# A nanobody against an Alkalicoccobacillus helix-turn-helix regulator

The starting design was a nanobody of 115 residues, set against a helix-turn-helix transcriptional regulator from Alkalicoccobacillus. All structures and changes in binding described here were computed, not measured.

Target sequence: MYQITEPETPFAQFLSQHEITQQRMANMCGVSRETVRRLCKEDREPSVRSARRIIITLQDMDYKVDFDTFWDL

Starting nanobody: QVQLQESGGGLVQAGGSLRLSCAASGSLSGISAMTWYRQAPGKQREWVATMYNNGTKSYASSVEGRFTLSRDNAKNTVYLQMNSLKPEDTAVYYCNLLKGTRSYWGQGTQVTVSS

In silico complex, binder last:
């Protein structure tokens, strides 16, 4: 049993679980590393442009994800 | 707060099946994902599978095709159906629930697969 209190988002968990670094995600989808970092740490929605780039990139890698996998509609 | 209770572990022969359950209770609004991890003695915790709130399912490559997630929303319970079990699946299986940016963990259930 672990006592862990650390901020974590479903996007951050996905990247960690699939061994995708924040830098690699940024490079692959053409958003800044800072954008990826914020989406991993903060309970905030991305801009429409950033979301499209991220989701399309992950889908091109054959992950079955959509916007509402990570962010509320 | 959120409480998680795993169940369904046990001893099974290689090639057999088990179904694990993770039942959640407490303040359950805002759940983003429920995840199974496992840990064998002396090894690091390993990701197994995640059910996202929208129903998306994701699996570690070592279990894909053998393990299946399902959910009973009326019971706030996620299930892990484990088929074609191998001795290397032997571990304590932990349920994790992500709510907002905070994780909650269950106490674990032992799965032992004999050869």
């Amino acid at each position: 049993m672990y006592q862990i209190t650390e901020p974590e988002t479903p996007f951050a968990q996905f990247l960690s679980q699939h061994e995708i670094t924040q830098q690699r995600m940024a490079n692959m989808c053409g958003v800044s590393r800072e954008t990826v970092r914020r989406l991993c740490k903060e309970d905030r929605e991305p801009s429409v442009r950033s979301a499209r780039r991220i989701i399309i990139t992950l889908q091109d890698m054959d992950y079955k994800v959509d916007f509402d996998t990570f962010w509320d509609l | 707060q959120v409480q998680l209770q795993e169940s369904g572990g046990g001893l099974v022969q290689a090639g057999g099946s088990l179904r694990l359950s993770c039942a959640a209770s407490g303040s359950l609004s805002g759940i983003s994902a429920m995840t199974w991890y496992r840990q064998a003695p002396g090894k690091q915790r390993e990701w197994v599978a995640t059910m996202y709130n929208n129903g998306t399912k994701s699996y570690a490559s070592s279990v894909e095709g053998r393990f299946t997630l399902s959910r009973d929303n009326a019971k706030n319970t996620v299930y892990l159906q484990m088929n074609s079990l191998k001795p290397e699946d032997t571990a304590v299986y932990y349920c994790n629930l992500l709510k907002g940016t905070r994780s909650y963990w269950g106490q674990g259930t032992q799965v032992t697969v004999s050869s």

Residues are numbered sequentially along each chain, not by an antibody scheme. In the starting model, the binder's framework residue W47 lay against Q17 and H18 on a target helix, and both W47 and binder T50 hydrogen-bonded to that glutamine. Further along CDR2, Y52 rested on target P10, F14 and T69, while N54 hydrogen-bonded to target D68 and T69, T56 to target T69, and S58 to target H18. S32 of CDR1 met target P10. In CDR3, L98 covered target T9, P10 and Q13, and T101 leaned on target E8 and D43.

Each mutant of the binder was compared with the parent sequence, meaning the best design up to that point.

1. R102→G had an essentially neutral predicted effect. Neither arginine nor glycine at this CDR3 position kept a steady contact with the target, which probably explains the indifference. The mutation was not retained.

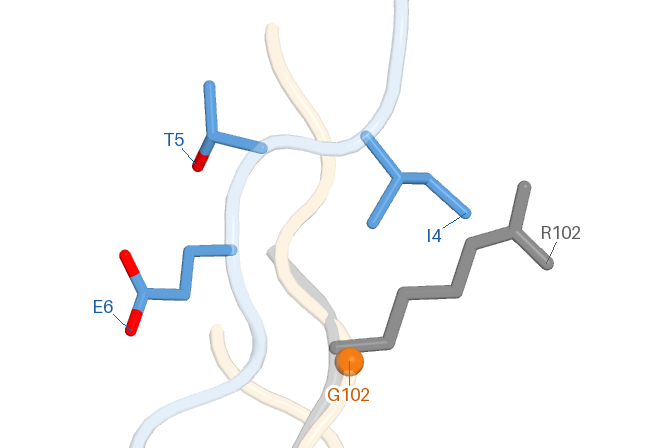
R102→G near target I4, T5 and E6, with the old side chain in gray, the new residue in orange and the target's residues in blue. Each close-up shows one of several predicted models, with close polar atoms joined by dashes; only those that persist from model to model count as bonds in the text.

2. L98→Q was expected to help. Glutamine preserved the packing against target T9, P10 and Q13, extended it to E8, and hydrogen-bonded to the E8 backbone. An amide can satisfy a main-chain polar group as leucine cannot, a plausible source of the gain. Elsewhere, binder I31 settled against target F70, W71 and D72, while binder S32 and Y52 eased off target P10. This mutant became the parent sequence.

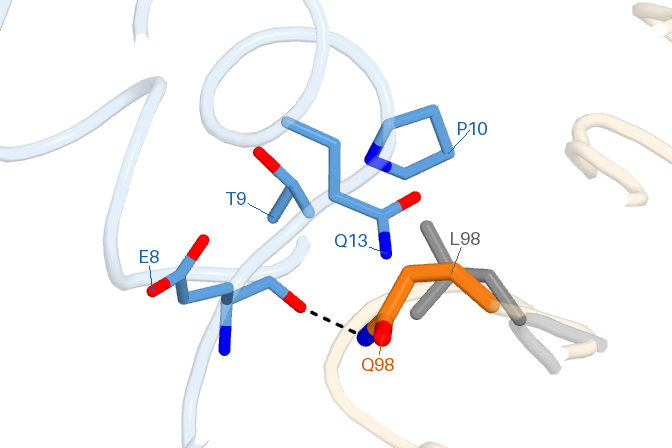
L98→Q beside target E8, T9, P10 and Q13.

3. For S32→T, G100→M and S103→A together, the predicted effect was strongly negative. T32 pressed on target P10, but M100 only grazed target E8 and D43, and A103 found no steady partner. The nanobody shifted, and its I31 left target F70, W71 and D72. No single mutation could be blamed, and none was kept.

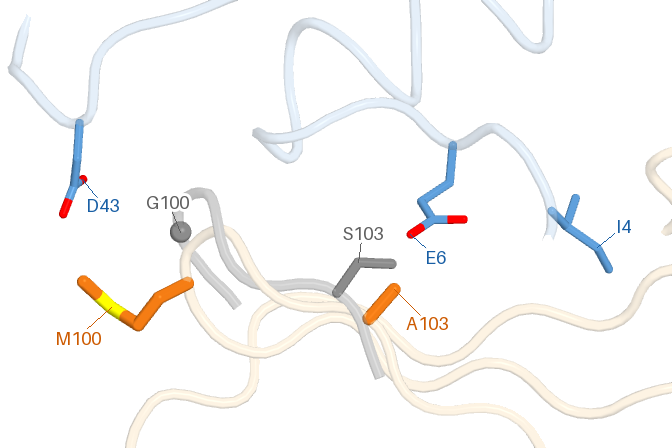
G100→M and S103→A with target I4, E6 and D43.

4. S103→H was expected to hurt badly. Where serine had made no lasting contact, histidine lay against target E6 and hydrogen-bonded to the backbone of target P7. Binder I31, however, lost its hold on the target's C-terminal residues. Contacts near one end of the target chain seem to have cost more valuable ones at the other, and the parent sequence stood.

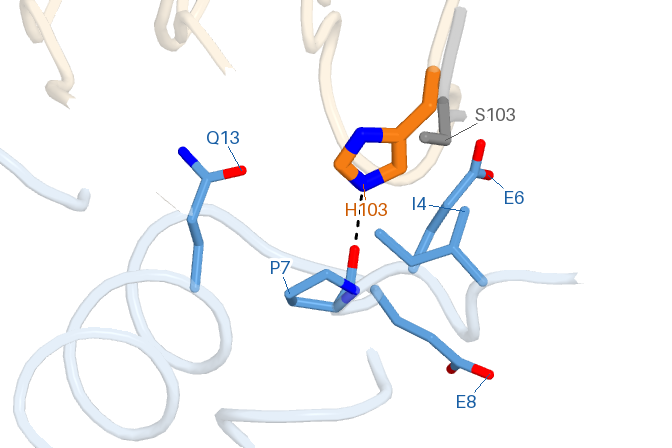
S103→H with target E6, P7 and E8.

5. Pairing I31→V with G100→A had a large negative predicted effect. In the parent sequence, I31 had rested on target F70, W71 and D72, and G100 had skimmed target E8, T9, P10 and D43. The mutant could not be placed reliably, so its contacts offered no explanation, and it was dropped.

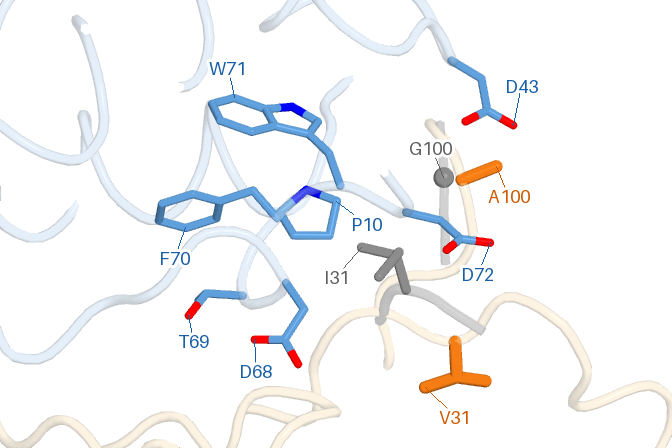
I31→V and G100→A laid onto the parent's pose, with target P10, D43, F70, W71 and D72.

6. S58→T with S103→N was expected to hurt considerably. Threonine lost the serine's hydrogen bond to target H18. N103 reached target E6 while binder I31 came away from the target's C-terminus, much as with H103. Either loss could have mattered, and neither mutation was carried forward.

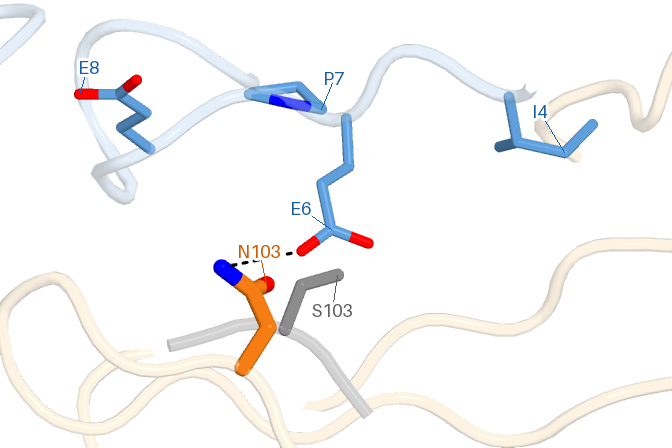
S103→N near target I4, E6, P7 and E8.

7. The predicted effect of A33→Y was sharply negative. Alanine had sat directly against target P10, and with tyrosine no dependable arrangement emerged. A site that suited a methyl group probably lacked room for an aromatic ring. Alanine stayed.

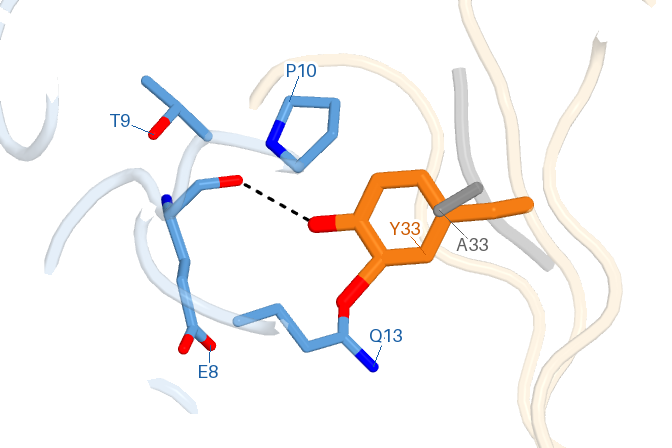
A33→Y with target E8, T9, P10 and Q13.

8. Together, I31→M, T35→Y and Y52→F were expected to hurt greatly. I31 had lain on the target's C-terminus, T35 had brushed target Q13 and Q17, and Y52 had contacted target F14, T69 and F70. Without a trustworthy model of the mutant complex, the cause remained unresolved. The parent sequence was kept.

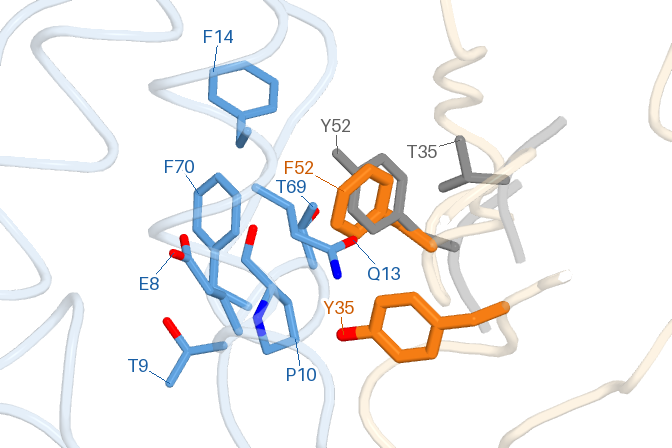
Y52→F and T35→Y with target P10, Q13, F14, T69 and F70.

9. For I31→S, S58→D and G100→R, the predicted effect was positive. Where isoleucine had offered only packing, S31 hydrogen-bonded to target D72 and to the backbone of target W71 and D72. D58 preserved the hydrogen bond to target H18. R100, replacing a glycine that had scarcely reached the target, formed salt bridges with target D43, E45 and D72. A positive charge amid these acids and a small polar group at the chain end both made chemical sense, though their contributions were not separated. All three mutations entered the parent sequence.

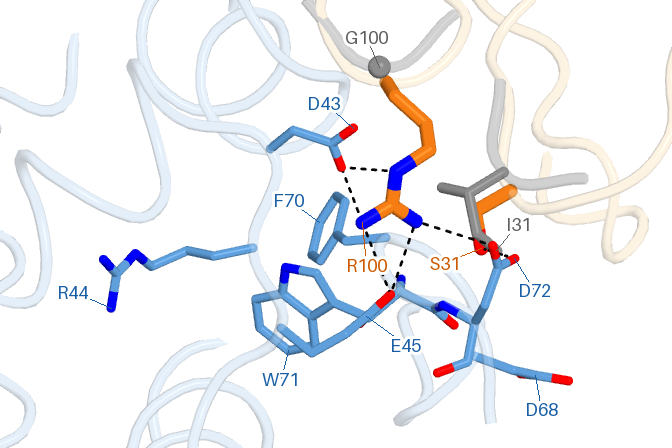
I31→S and G100→R with target D43, E45, W71 and D72.

10. N53→G and D58→N, made together, were expected to help. Position 53 had no steady target contact before or after. N58 kept the hydrogen bond to target H18 and added one to the backbone of target K64, perhaps because an amide can donate a hydrogen bond where a carboxylate cannot. Binder T56 also closed on target K64, and binder S31 on target F70. An indirect contribution from the glycine remained possible, and both mutations joined the parent sequence.

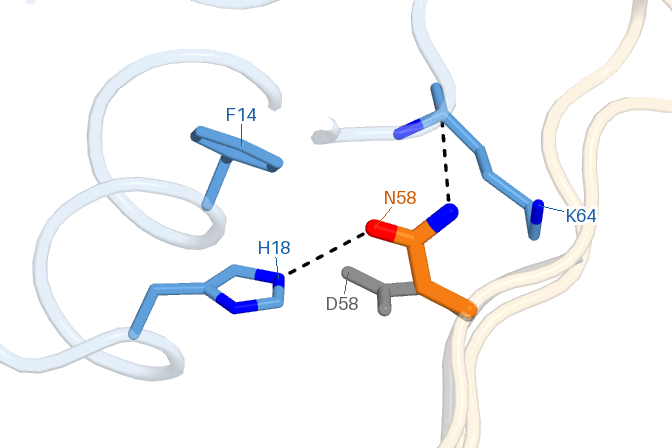
D58→N beside target F14, H18 and K64.

11. T50→V with T101→G had a strongly negative predicted effect. Valine resembles threonine in shape but has no hydroxyl, and the hydrogen bond to target Q17 disappeared. Glycine gave up the packing against target E42 and D43. Hydrogen bonds from binder Y37 to target Q17 and from binder N58 to target H18 also went, suggesting a wider disturbance along the helix. The pair was discarded.

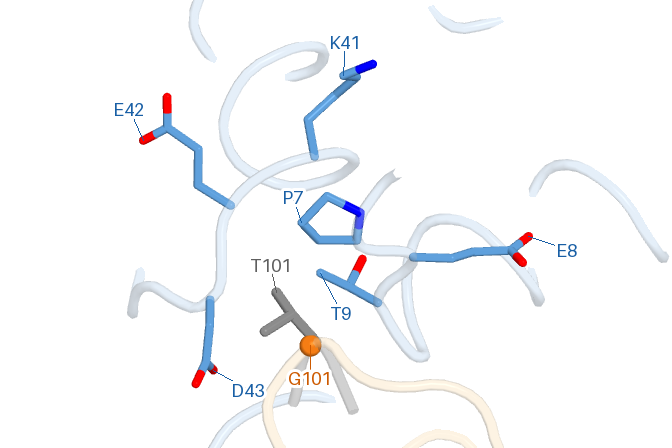
T101→G with target P7, E8, E42 and D43.

12. The combination of S31→L and Y52→R was expected to hurt severely. It removed the serine hydroxyl beside target D72 and replaced the ring on target T69 and F70 with a flexible, charged chain. The mutant's placement was too uncertain to show which mattered, and it was set aside.

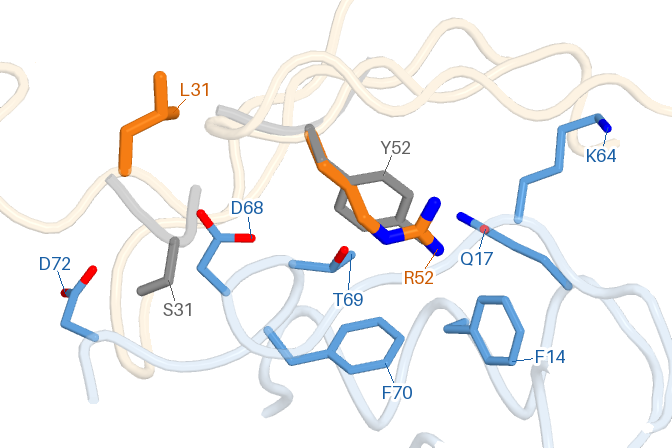
Y52→R and S31→L laid onto the parent's pose, with target F14, T69, F70 and D72.

13. With T50→Y and T101→K, the predicted effect was large and negative. Y50 spread over target F14, Q17 and H18, hydrogen-bonding to H18 instead of Q17, while binder N58 lost its own bond to that histidine. K101 stayed on target D43, left E42 and made a main-chain hydrogen bond with target E8. The new contacts may have displaced better ones, and neither mutation was kept.

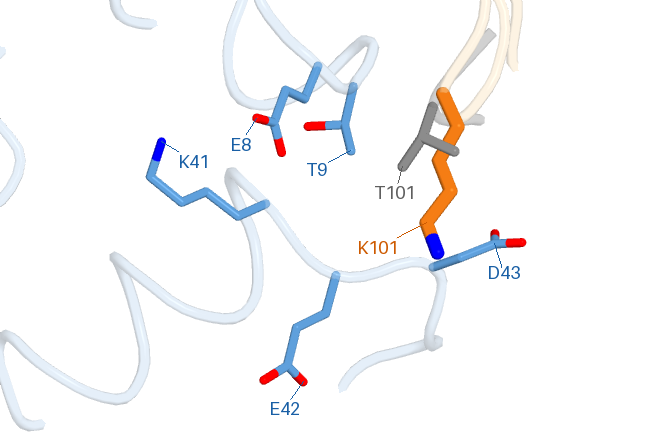
T101→K with target E8, E42 and D43.

14. S31→M, Y52→F and N54→S were jointly expected to hurt a great deal. All three original residues had faced the target's C-terminal stretch, from D68 to D72. No reliable complex was obtained from which to apportion the loss, and the parent sequence remained.

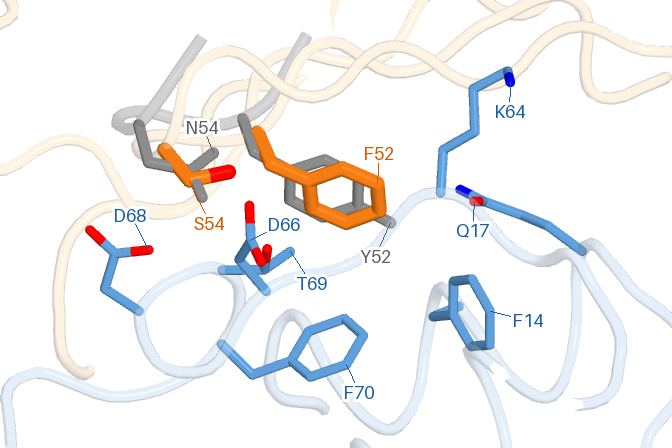
Y52→F and N54→S laid onto the parent's pose, with target F14, D68, T69 and F70.

15. For S31→K, Y52→V and K57→G, the predicted effect was heavily negative. K57 had only brushed target K64, so losing S31 at target D72 and Y52 at target T69 and F70 seemed likelier causes. With the mutant's position uncertain, this remained conjecture. It was not adopted.

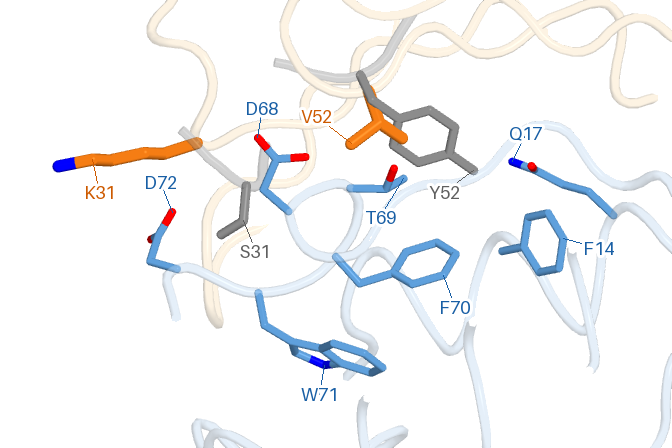
S31→K and Y52→V laid onto the parent's pose, with target T69, F70, W71 and D72.

16. Y52→F, N58→S and Q98→L were expected to hurt substantially. F52 still lay on target T69 and F70, adding P10 and F14, and S58 still hydrogen-bonded to target H18. Gone, however, were the hydrogen bonds from position 58 to the target K64 backbone and from position 98 to target Q13 and the E8 backbone. Extra nonpolar contact apparently did not compensate, and the mutant was rejected.

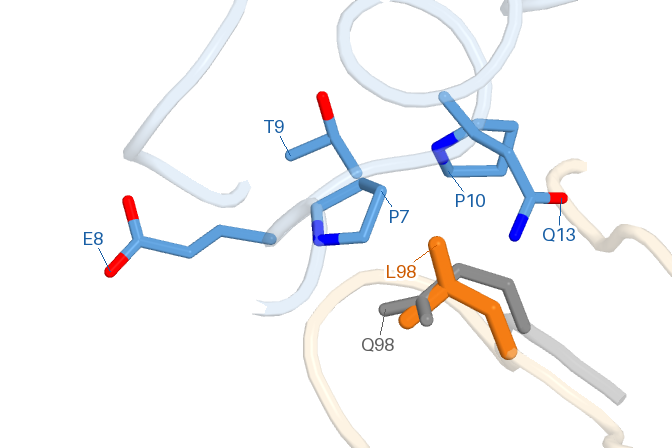
Q98→L with target P7, E8, T9, P10 and Q13.

17. S31→F alone had a strongly negative predicted effect. Serine had nestled against target F70 and W71 and hydrogen-bonded to D72, whereas the mutant found no convincing placement. Since isoleucine had once been accommodated here, the ring's bulk or shape probably mattered as well as the missing hydroxyl. Serine was retained.

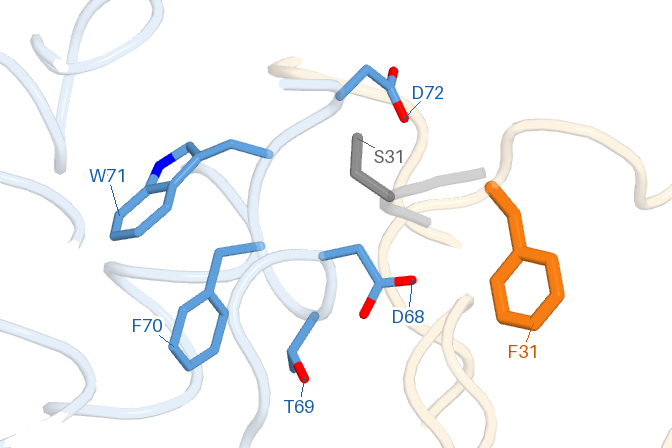
S31→F laid onto the parent's pose, with target F70, W71 and D72.

18. N54→G was expected to make little difference. The asparagine's packing and hydrogen bonds with target D68 and T69 vanished, but binder T56 picked up a hydrogen bond to T69. That may have compensated, or the original bonds may have been worth little more than bonds to water. The parent sequence was unchanged.

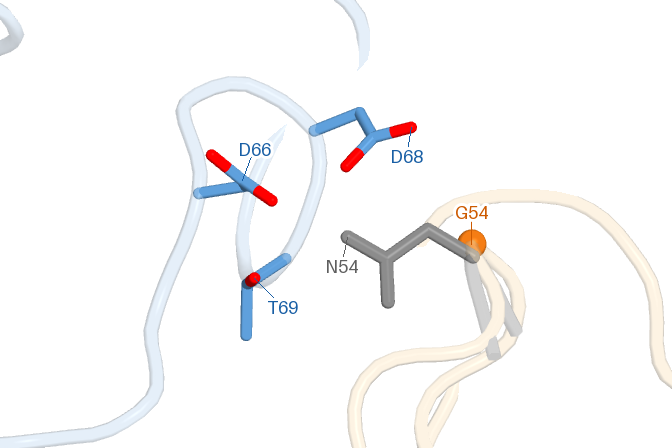
N54→G near target D66, D68 and T69.

19. Y52→N with Q98→L was expected to hurt badly. N52 hydrogen-bonded to the backbone of target T69 but no longer reached F70. L98 covered the same target residues as glutamine without its hydrogen bonds. The result agreed with the earlier preference for Q98, although the lost ring could also have contributed. Neither mutation was kept.

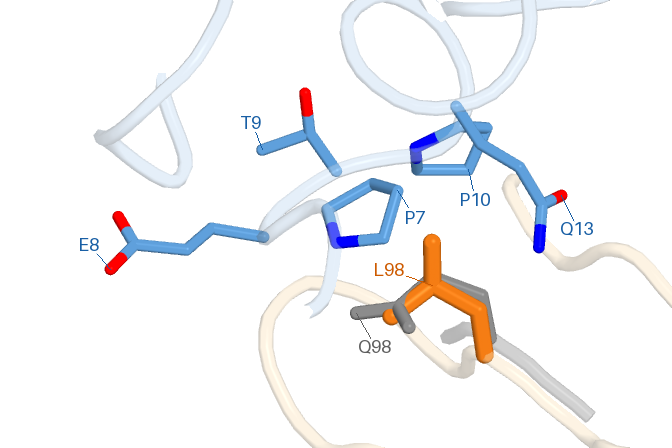
Q98→L beside target P7, E8, T9, P10 and Q13.

The best design was mutant 10, which differed from the start by I31→S, N53→G, S58→N, L98→Q and G100→R. Its predicted binding was far better than that of the starting nanobody, and its interface was modelled with confidence.

Final sequence: QVQLQESGGGLVQAGGSLRLSCAASGSLSGSSAMTWYRQAPGKQREWVATMYGNGTKNYASSVEGRFTLSRDNAKNTVYLQMNSLKPEDTAVYYCNLQKRTRSYWGQGTQVTVSS

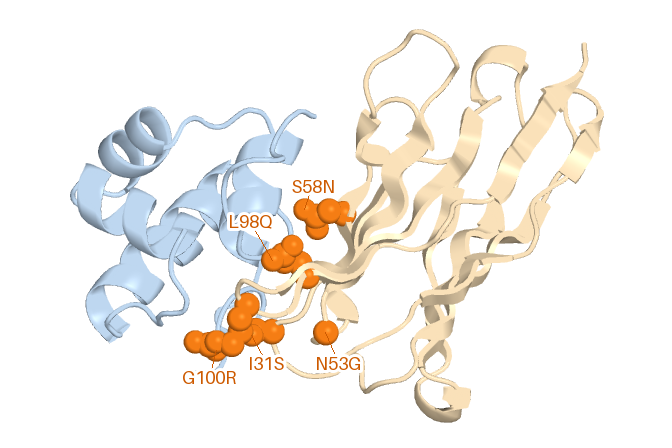
The whole final complex, with the target in pale blue, the binder in pale orange and the side chains that differ from the start as orange spheres.

The predictions favored a binder that paired polar side chains with the target's loop backbone and acidic groups. The clearest case, tested alone, was glutamine at binder position 98, against target Q13 and the E8 backbone. Favored as parts of combinations were a small hydroxyl residue at 31 for target D72, arginine at 100 for target D43, E45 and D72, and asparagine at 58 to link target H18 with the K64 backbone.

Around these, the favored binder kept a small A33 against target P10, Y37 and T50 hydrogen-bonded to target Q17, W47 over target Q17 and H18, Y52 on target T69 and F70, and T101 on target E42 and D43. Every mutant that replaced binder Y52 was predicted to be much worse, though each carried other mutations too. Binder positions 54 and 102 tolerated glycine. The predictions argued against aromatic bulk at binder positions 31 and 33, against giving up the hydrogen bonds at 50, 58 and 98, and against reaching from 103 toward target E6 at the expense of the hold on the target's C-terminus.